Student: The target is the antitoxin component of a HicB family toxin-antitoxin system, or possibly one domain of it.

Target sequence: MVIEAVIERATDGTFNVYCSKEIFSGAGDTIEEAKADMMQQIKFYKETAIAEGFKYPAFLDGEYSFSYKIDAVSLMQYYVNSGILSLAGLEKLTGINQKQLWGYINGTKPRKAQEERIESGFRALDKDLNAIFA

Starting nanobody, numbered sequentially along its chain: EVQLVESGGGLVQTGDSLRLSCAASGSTSGILVTAWFRQAPGKQRELVARVSRKGSIVYADFAKVRFTISRDTAKQTVYLQMSSLRPEDTAVYYCAVFMEFGMYWGQGTQVTVSS

In silico complex, binder last:
Amino acid sequence: MVIEAVIERATDGTFNVYCSKEIFSGAGDTIEEAKADMMQQIKFYKETAIAEGFKYPAFLDGEYSFSYKIDAVSLMQYYVNSGILSLAGLEKLTGINQKQLWGYINGTKPRKAQEERIESGFRALDKDLNAIFA
Amino acid sequence: EVQLVESGGGLVQTGDSLRLSCAASGSTSGILVTAWFRQAPGKQRELVARVSRKGSIVYADFAKVRFTISRDTAKQTVYLQMSSLRPEDTAVYYCAVFMEFGMYWGQGTQVTVSS
Repeated sequence: MVIEAVIERATDGTFNVYCSKEIFSGAGDTIEEAKADMMQQIKFYKETAIAEGFKYPAFLDGEYSFSYKIDAVSLMQYYVNSGILSLAGLEKLTGINQKQLWGYINGTKPRKAQEERIESGFRALDKDLNAIFA
Repeated sequence: EVQLVESGGGLVQTGDSLRLSCAASGSTSGILVTAWFRQAPGKQRELVARVSRKGSIVYADFAKVRFTISRDTAKQTVYLQMSSLRPEDTAVYYCAVFMEFGMYWGQGTQVTVSS
């Protein structure tokens, strides 16, 4: 069974991971630490549920894996709040106008196509920097 | 949806006592277990104590003598009384609640014990 989970970057630069449906999460200084933290929380949860005899999500008794996606809006929030990027810079990076970007940072949910444009902008910047410093 | 707010952490000296509070709000009727966990720098998060809805209490071995978990159901609050604190008790202390569909965590409260 594949469980959908989301990775977000917090305003302090750390990472959160959480399931889209179930209430499991993790946090850490790296994505790998956040994932491991969530797996440890699931372990604590199942052990406690068995010991106390309460119902728990059925997938915990079977084989499961995670499908992770990045919350691109959380990346924009982090870089804007830290002062590293401006809305104007993000517009150049993503091709999305500043008014729409401001809306996303302040709670408007982007459609899938707009999320993909945000992700592509960050991937393009990453590729450019790696080509320079690799 | 459940929100947890921890309080009572701080800087204390070896031998001191602290009382941590975990106040729960929101959809709390589904809470089956409330627990305290801690995470020291460079270590994995570990159970300190838990209490079930029916009153079952479990302590980690290191906590059995020095720590007491209790609850005030009228205030939707669970307490951790810590006594005879040692430098190795220095950690972020987290409240967590166990529900049928998973668990919620608080943001944590820092406890620092100096020698």

Where does the nanobody sit?

Tutor: On a helical stretch of the target bearing Q41, F44, Y45, T48 and E52, and on loops bearing I23, F54 and K55. All the structures and binding effects we discuss come from a predictive model, not from laboratory measurement.

Student: What does the nanobody replacement pair F98Y/G102F do?

Tutor: It gives a poorer predicted binder. In CDR3, F98 rests against the target's Y45, T48 and F54, while G102 grazes its I23, F24 and Y45. The mutant cannot be placed reliably. An added hydroxyl or a new ring might crowd these spots, but either could be responsible.

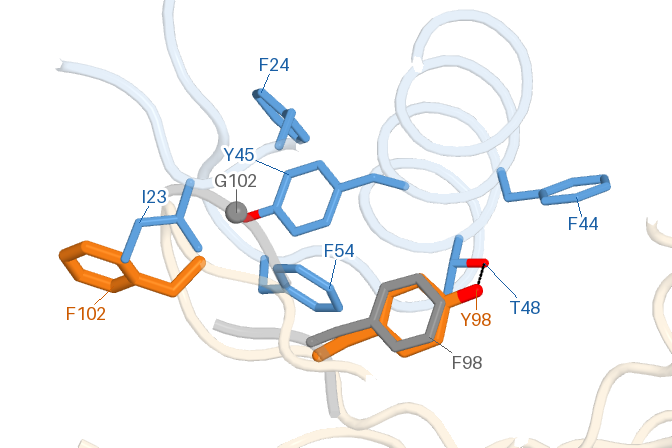
F98Y/G102F near the target's I23, F24, Y45, T48 and F54, with old side chains gray, new ones orange and target residues blue. These views use one predicted model apiece and draw its polar contacts as dashes; only those that persist from model to model count as bonds in the text.

Student: And S56K/E100D?

Tutor: This mutant is predicted to bind worse. S56 in CDR2 only brushes the target's E52, whereas E100 in CDR3 lies against the target's K55 and hydrogen-bonds through its backbone to Y45. Aspartate keeps the charge with less reach, though with no dependable pose the cause stays open.

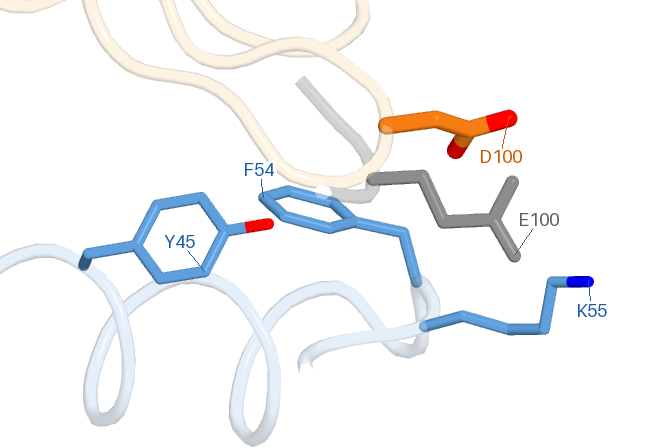
E100D beside the target's Y45, F54 and K55.

Student: What about R50K/M99F?

Tutor: Predicted binding is far worse, and the pose becomes uncertain. R50 in CDR2 forms a salt bridge with the target's E52, and the backbone of M99 in CDR3 bonds to the target's Y45. Lysine remains positive but lacks arginine's broad, flat tip. That may matter, as may the rigid ring at 99.

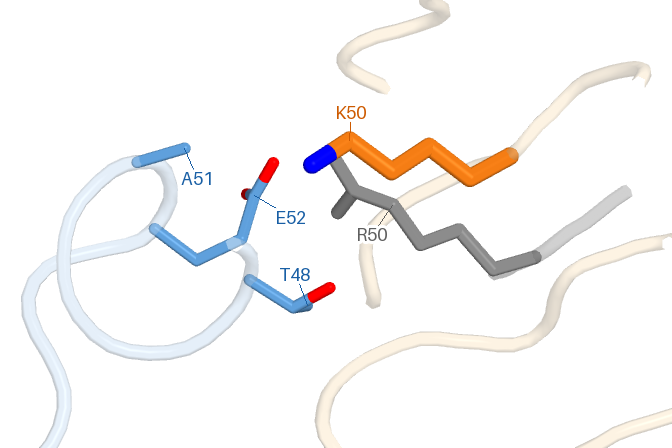
R50K with the target's T48, A51 and E52.

Student: Suppose the lysine comes with a different partner, as V33L/R50K?

Tutor: That is a much poorer predicted binder too, with no settled placement. V33 in CDR1 nestles against the target's T48, E52 and F54, where leucine may be too long. Suspicion falls on the shared R50K, but it is never tested alone.

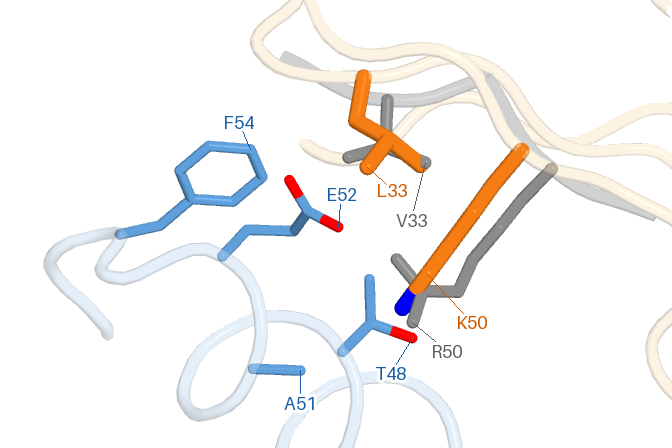
V33L/R50K among the target's T48, A51, E52 and F54.

Student: How does L32W/S52H fare?

Tutor: It is predicted to bind far worse. L32 in CDR1 leans on the target's F54, and the nanobody's S52 in CDR2 skims the target's E52. Both grow into rings, possibly too bulky here, but no trustworthy complex emerges to show it.

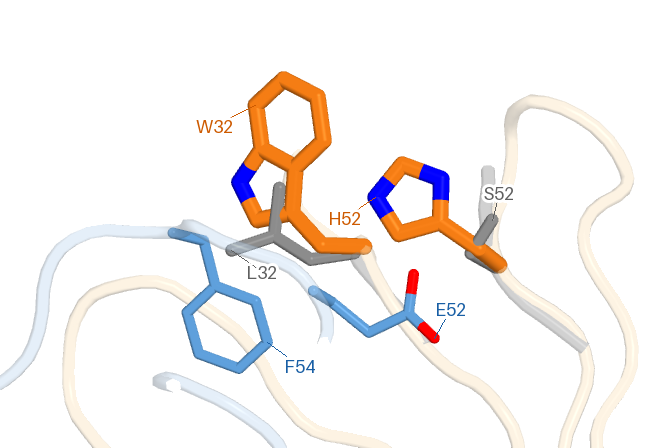
L32W/S52H laid onto the earlier design's pose, near the target's E52 and F54.

Student: And S56L by itself?

Tutor: It is a poorer predicted binder. Leucine, like serine, hardly meets the target's E52, and offers that carboxylate no hydroxyl. Elsewhere, the nanobody's F101 loses its backbone pairing with the target's I23, takes over E100's bond to Y45, and settles against the target's K55 and Y56. The nanobody's V33 also leaves F54. This rearrangement may be the cost, though the local contact doesn't explain it.

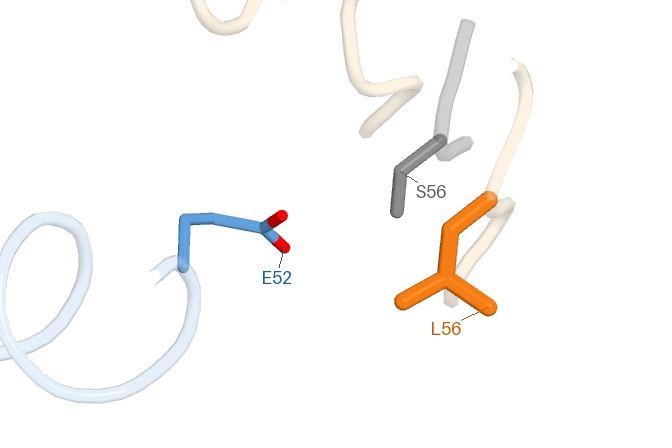
S56L next to the target's E52.

Student: What happens with S56G/G102Y?

Tutor: The mutant is predicted to bind much worse, and its position is unresolved. It removes the serine near the target's E52 and again puts a ring where glycine sits beside the target's I23, F24 and Y45. Crowding at 102 is plausible but unproven.

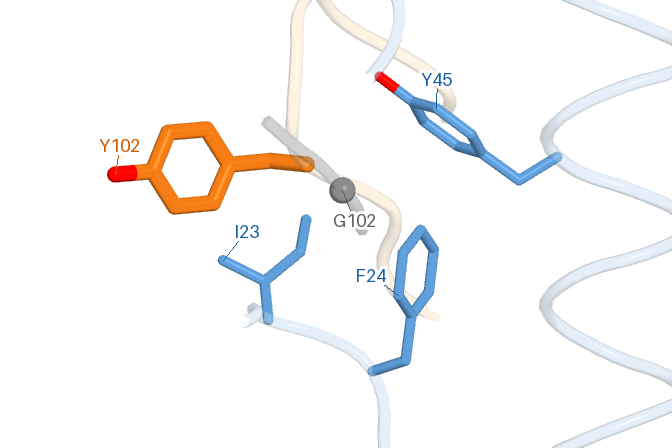
G102Y with the target's I23, F24 and Y45.

Student: And R50N/M99V?

Tutor: A far poorer predicted binder results, without a credible pose. Short, neutral asparagine cannot reproduce R50's salt bridge to the target's E52. The known contact at 99 uses the backbone, which valine could still supply.

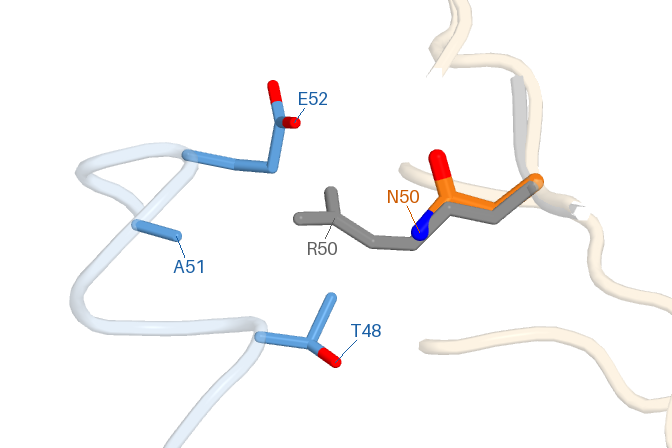
R50N laid onto the earlier design's pose, by the target's T48, A51 and E52.

Student: What does M99V do alone?

Tutor: It is predicted to bind better and becomes the current lead. V99 keeps the backbone bond to the target's Y45, while the nanobody's E100 stops resting on the target's K55. Those contacts don't explain the gain; perhaps branched valine steadies the loop. The result does implicate R50N in the previous mutant.

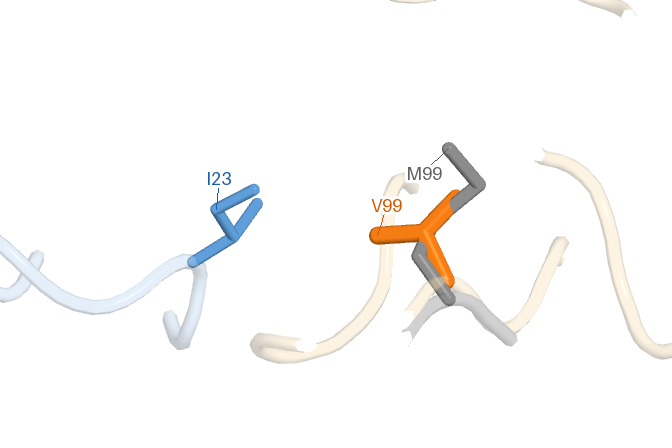
M99V near the target's I23.

Student: Building on that, what about V33L/F101V?

Tutor: Predicted binding is far worse than the current lead's, and no reliable pose remains. V33 touches the target's T48 and F54, and F101 in CDR3 pairs backbone to backbone with the target's I23. Leucine might crowd the first site, or valine might disturb the pairing.

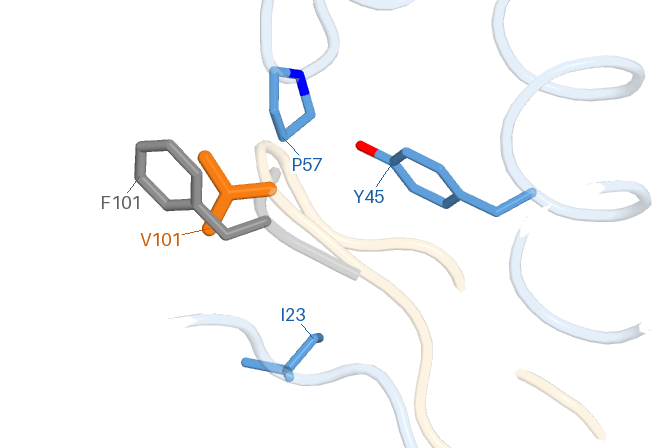
F101V with the target's I23, Y45 and P57.

Student: And R53S/M103I?

Tutor: It is an about equally good predicted binder, so the current lead stays. R53 in CDR2 has no consistent contact, and serine just grazes the target's F54. In CDR3, isoleucine preserves methionine's backbone pairing with the target's I23 and its packing against Q41 and Y45, suggesting that either hydrophobic chain fits. A backbone bond from the nanobody's R45 to the target's Q40 disappears at no evident cost.

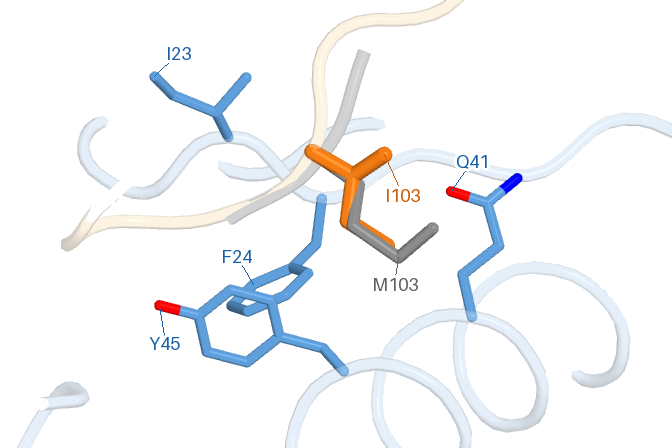
M103I among the target's I23, F24, Q41 and Y45.

Student: How about V33I/M103T?

Tutor: That mutant is predicted to bind much worse, and the model cannot place it with confidence. Threonine is smaller and more polar than methionine, so it may cover the target's Q41 and Y45 poorly. Isoleucine also adds bulk beside the target's T48 and F54, so the blame can't be assigned.

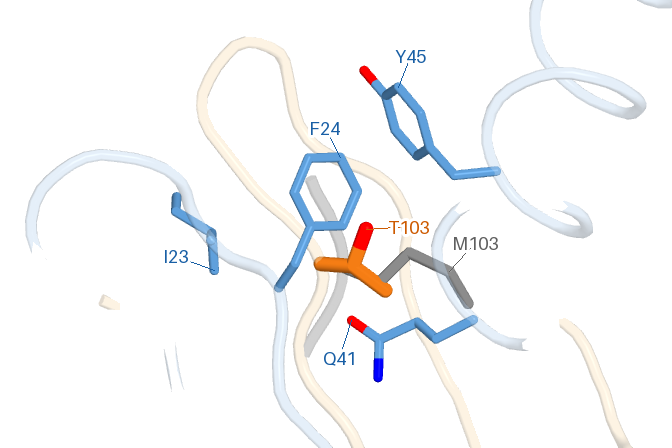
M103T laid onto the earlier design's pose, with the target's I23, F24, Q41 and Y45.

Student: What does G102P do?

Tutor: It makes a far poorer predicted binder, lacking any stable placement. G102 lies between the two nanobody residues that pair with the target's I23 backbone. Proline restricts the chain and removes a backbone NH. Together with the phenylalanine and tyrosine mutants, this suggests a need for glycine's small size or flexibility.

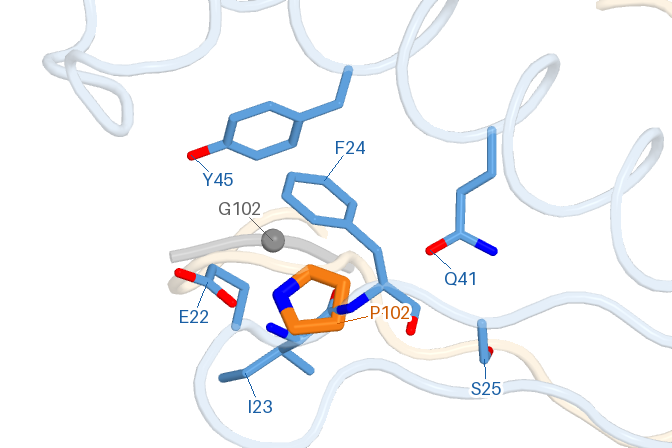
G102P laid onto the earlier design's pose, near the target's I23, F24 and Y45.

Student: And L32F/R50Y?

Tutor: This is a better predicted binder, and both replacements join M99V in the current lead. F32 keeps leucine's contact with the target's F54 and adds Y45 and A49. Y50 trades the salt bridge for a hydrogen bond to the target's E52, still packs against T48 and E52, and reaches F44. The nanobody's L47 now meets F44 too, while its S52 bonds to the target's E52 and its K54 to that residue's backbone. Neither replacement can take sole credit, but position 50 evidently needs no positive charge.

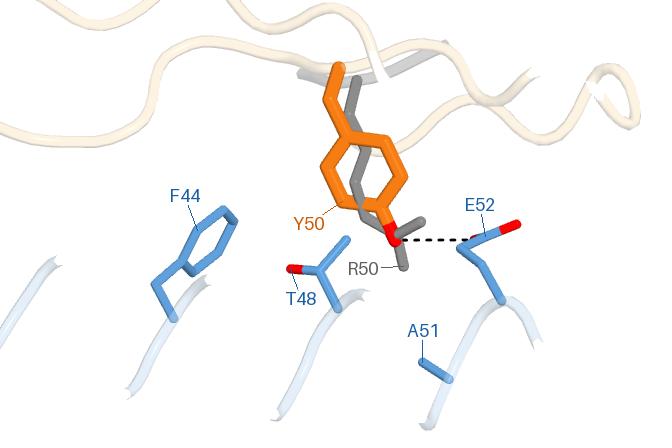
R50Y with the target's F44, T48, A51 and E52.

Student: What about K54H/G102M?

Tutor: It is predicted to bind far worse, with the pose in doubt. The nanobody's K54 in CDR2 bonds to the backbone of the target's E52 and lies on the target's F54, which shorter histidine may not manage. Methionine at 102 also fits the pattern of trouble whenever that glycine is replaced.

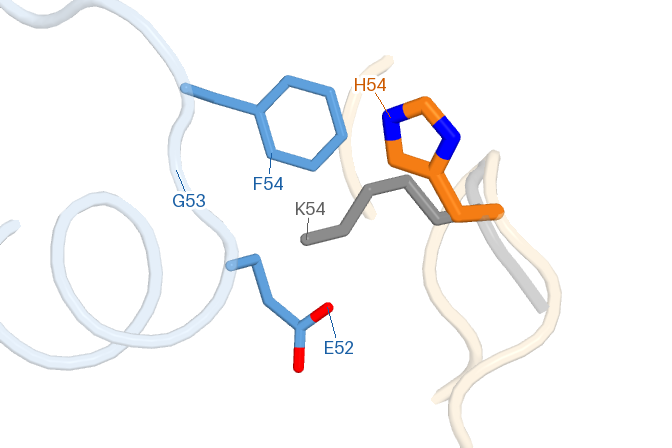
K54H laid onto the earlier design's pose, beside the target's E52, G53 and F54.

Student: And V33A/Y50F?

Tutor: The mutant is a much poorer predicted binder. F50 still lies against the target's F44 and T48 but, lacking the hydroxyl, loses both the hydrogen bond and the packing with E52. A33 only skims the target's T48, where valine sits snugly. Both losses probably count, in unknown proportion.

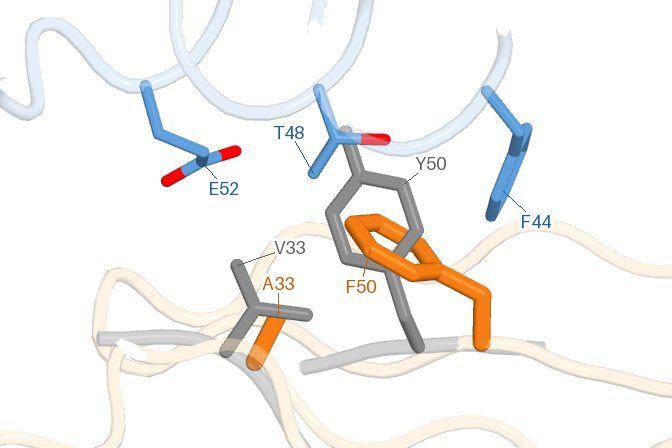
V33A/Y50F with the target's F44, T48 and E52.

Student: How does V99A/F101Y do?

Tutor: Predicted binding gets far worse. Yet A99 retains the backbone bond to the target's Y45, and Y101 the pairing with I23, so the contacts offer no explanation. Alanine might support the loop less well, or the new hydroxyl might be poorly accommodated.

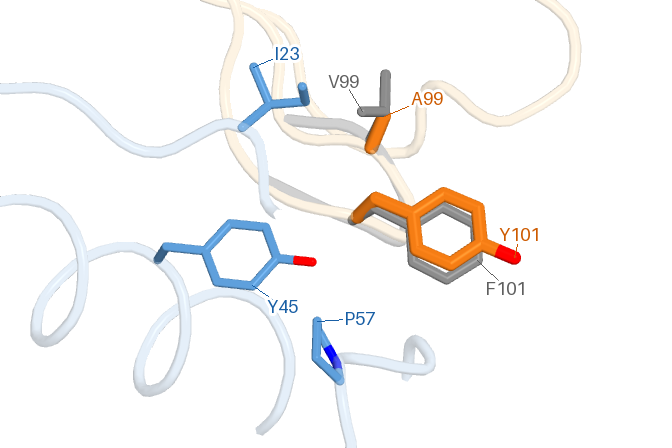
V99A/F101Y near the target's I23, Y45 and P57.

Student: And F32Y/F101R?

Tutor: It is predicted to bind better and takes over as the current lead. R101 keeps the backbone pairing with the target's I23, packs against that residue, and adds a hydrogen bond to the backbone of the target's K21. Arginine suits this, having a long hydrocarbon stem and a hydrogen-donating tip. Y32 holds on to the target's F54 but gives up Y45 and A49. That makes R101 the likelier source of the gain, although neither is tested separately.

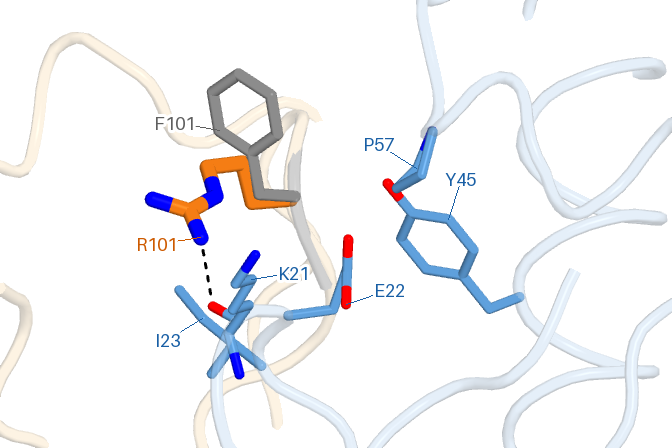
F101R with the target's K21, E22, I23, Y45 and P57.

Student: Which design is best overall?

Tutor: That one, carrying L32Y/R50Y/M99V/F101R relative to the start. It is predicted to bind far better than the starting nanobody, and its interface is modelled with confidence.

Final sequence: EVQLVESGGGLVQTGDSLRLSCAASGSTSGIYVTAWFRQAPGKQRELVAYVSRKGSIVYADFAKVRFTISRDTAKQTVYLQMSSLRPEDTAVYYCAVFVERGMYWGQGTQVTVSS

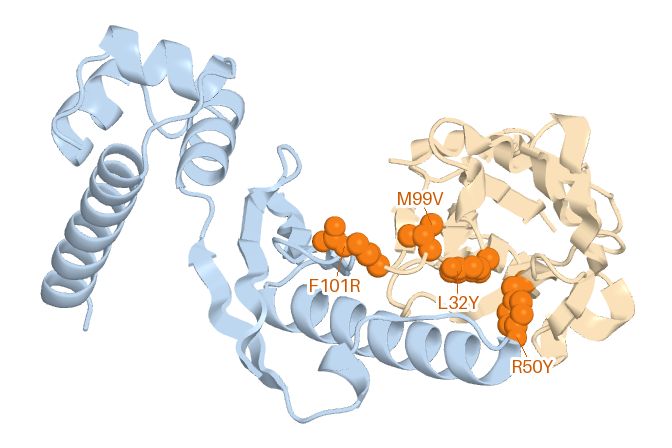
The whole final complex, with the target pale blue, the nanobody pale orange and side chains that differ from the start as orange spheres.

Student: So what does this target want from a binder?

Tutor: The predictions favor aromatic and hydrophobic cover for the target's F44, Y45, T48 and F54, supplied by the nanobody's Y32, F37, L47, Y50 and F98. They favor hydrogen-bond donors around the target's E52, here the hydroxyls of Y50, S52 and S56. In the framework, R45 forms a salt bridge with the target's D37, and W105 rests on its Q41.

In CDR3, they favor backbone bonds from 99 and 100 to the target's Y45, and from 101 and 103 to its I23. The preferred side chains are valine at 99, arginine at 101, glycine at 102, and methionine or isoleucine at 103.

They disfavor leucine at 56 and proline at 102. With less certainty, because the replacements come in pairs, they also argue against bulky residues at 102, swapping out V33, and putting lysine, asparagine or phenylalanine at 50.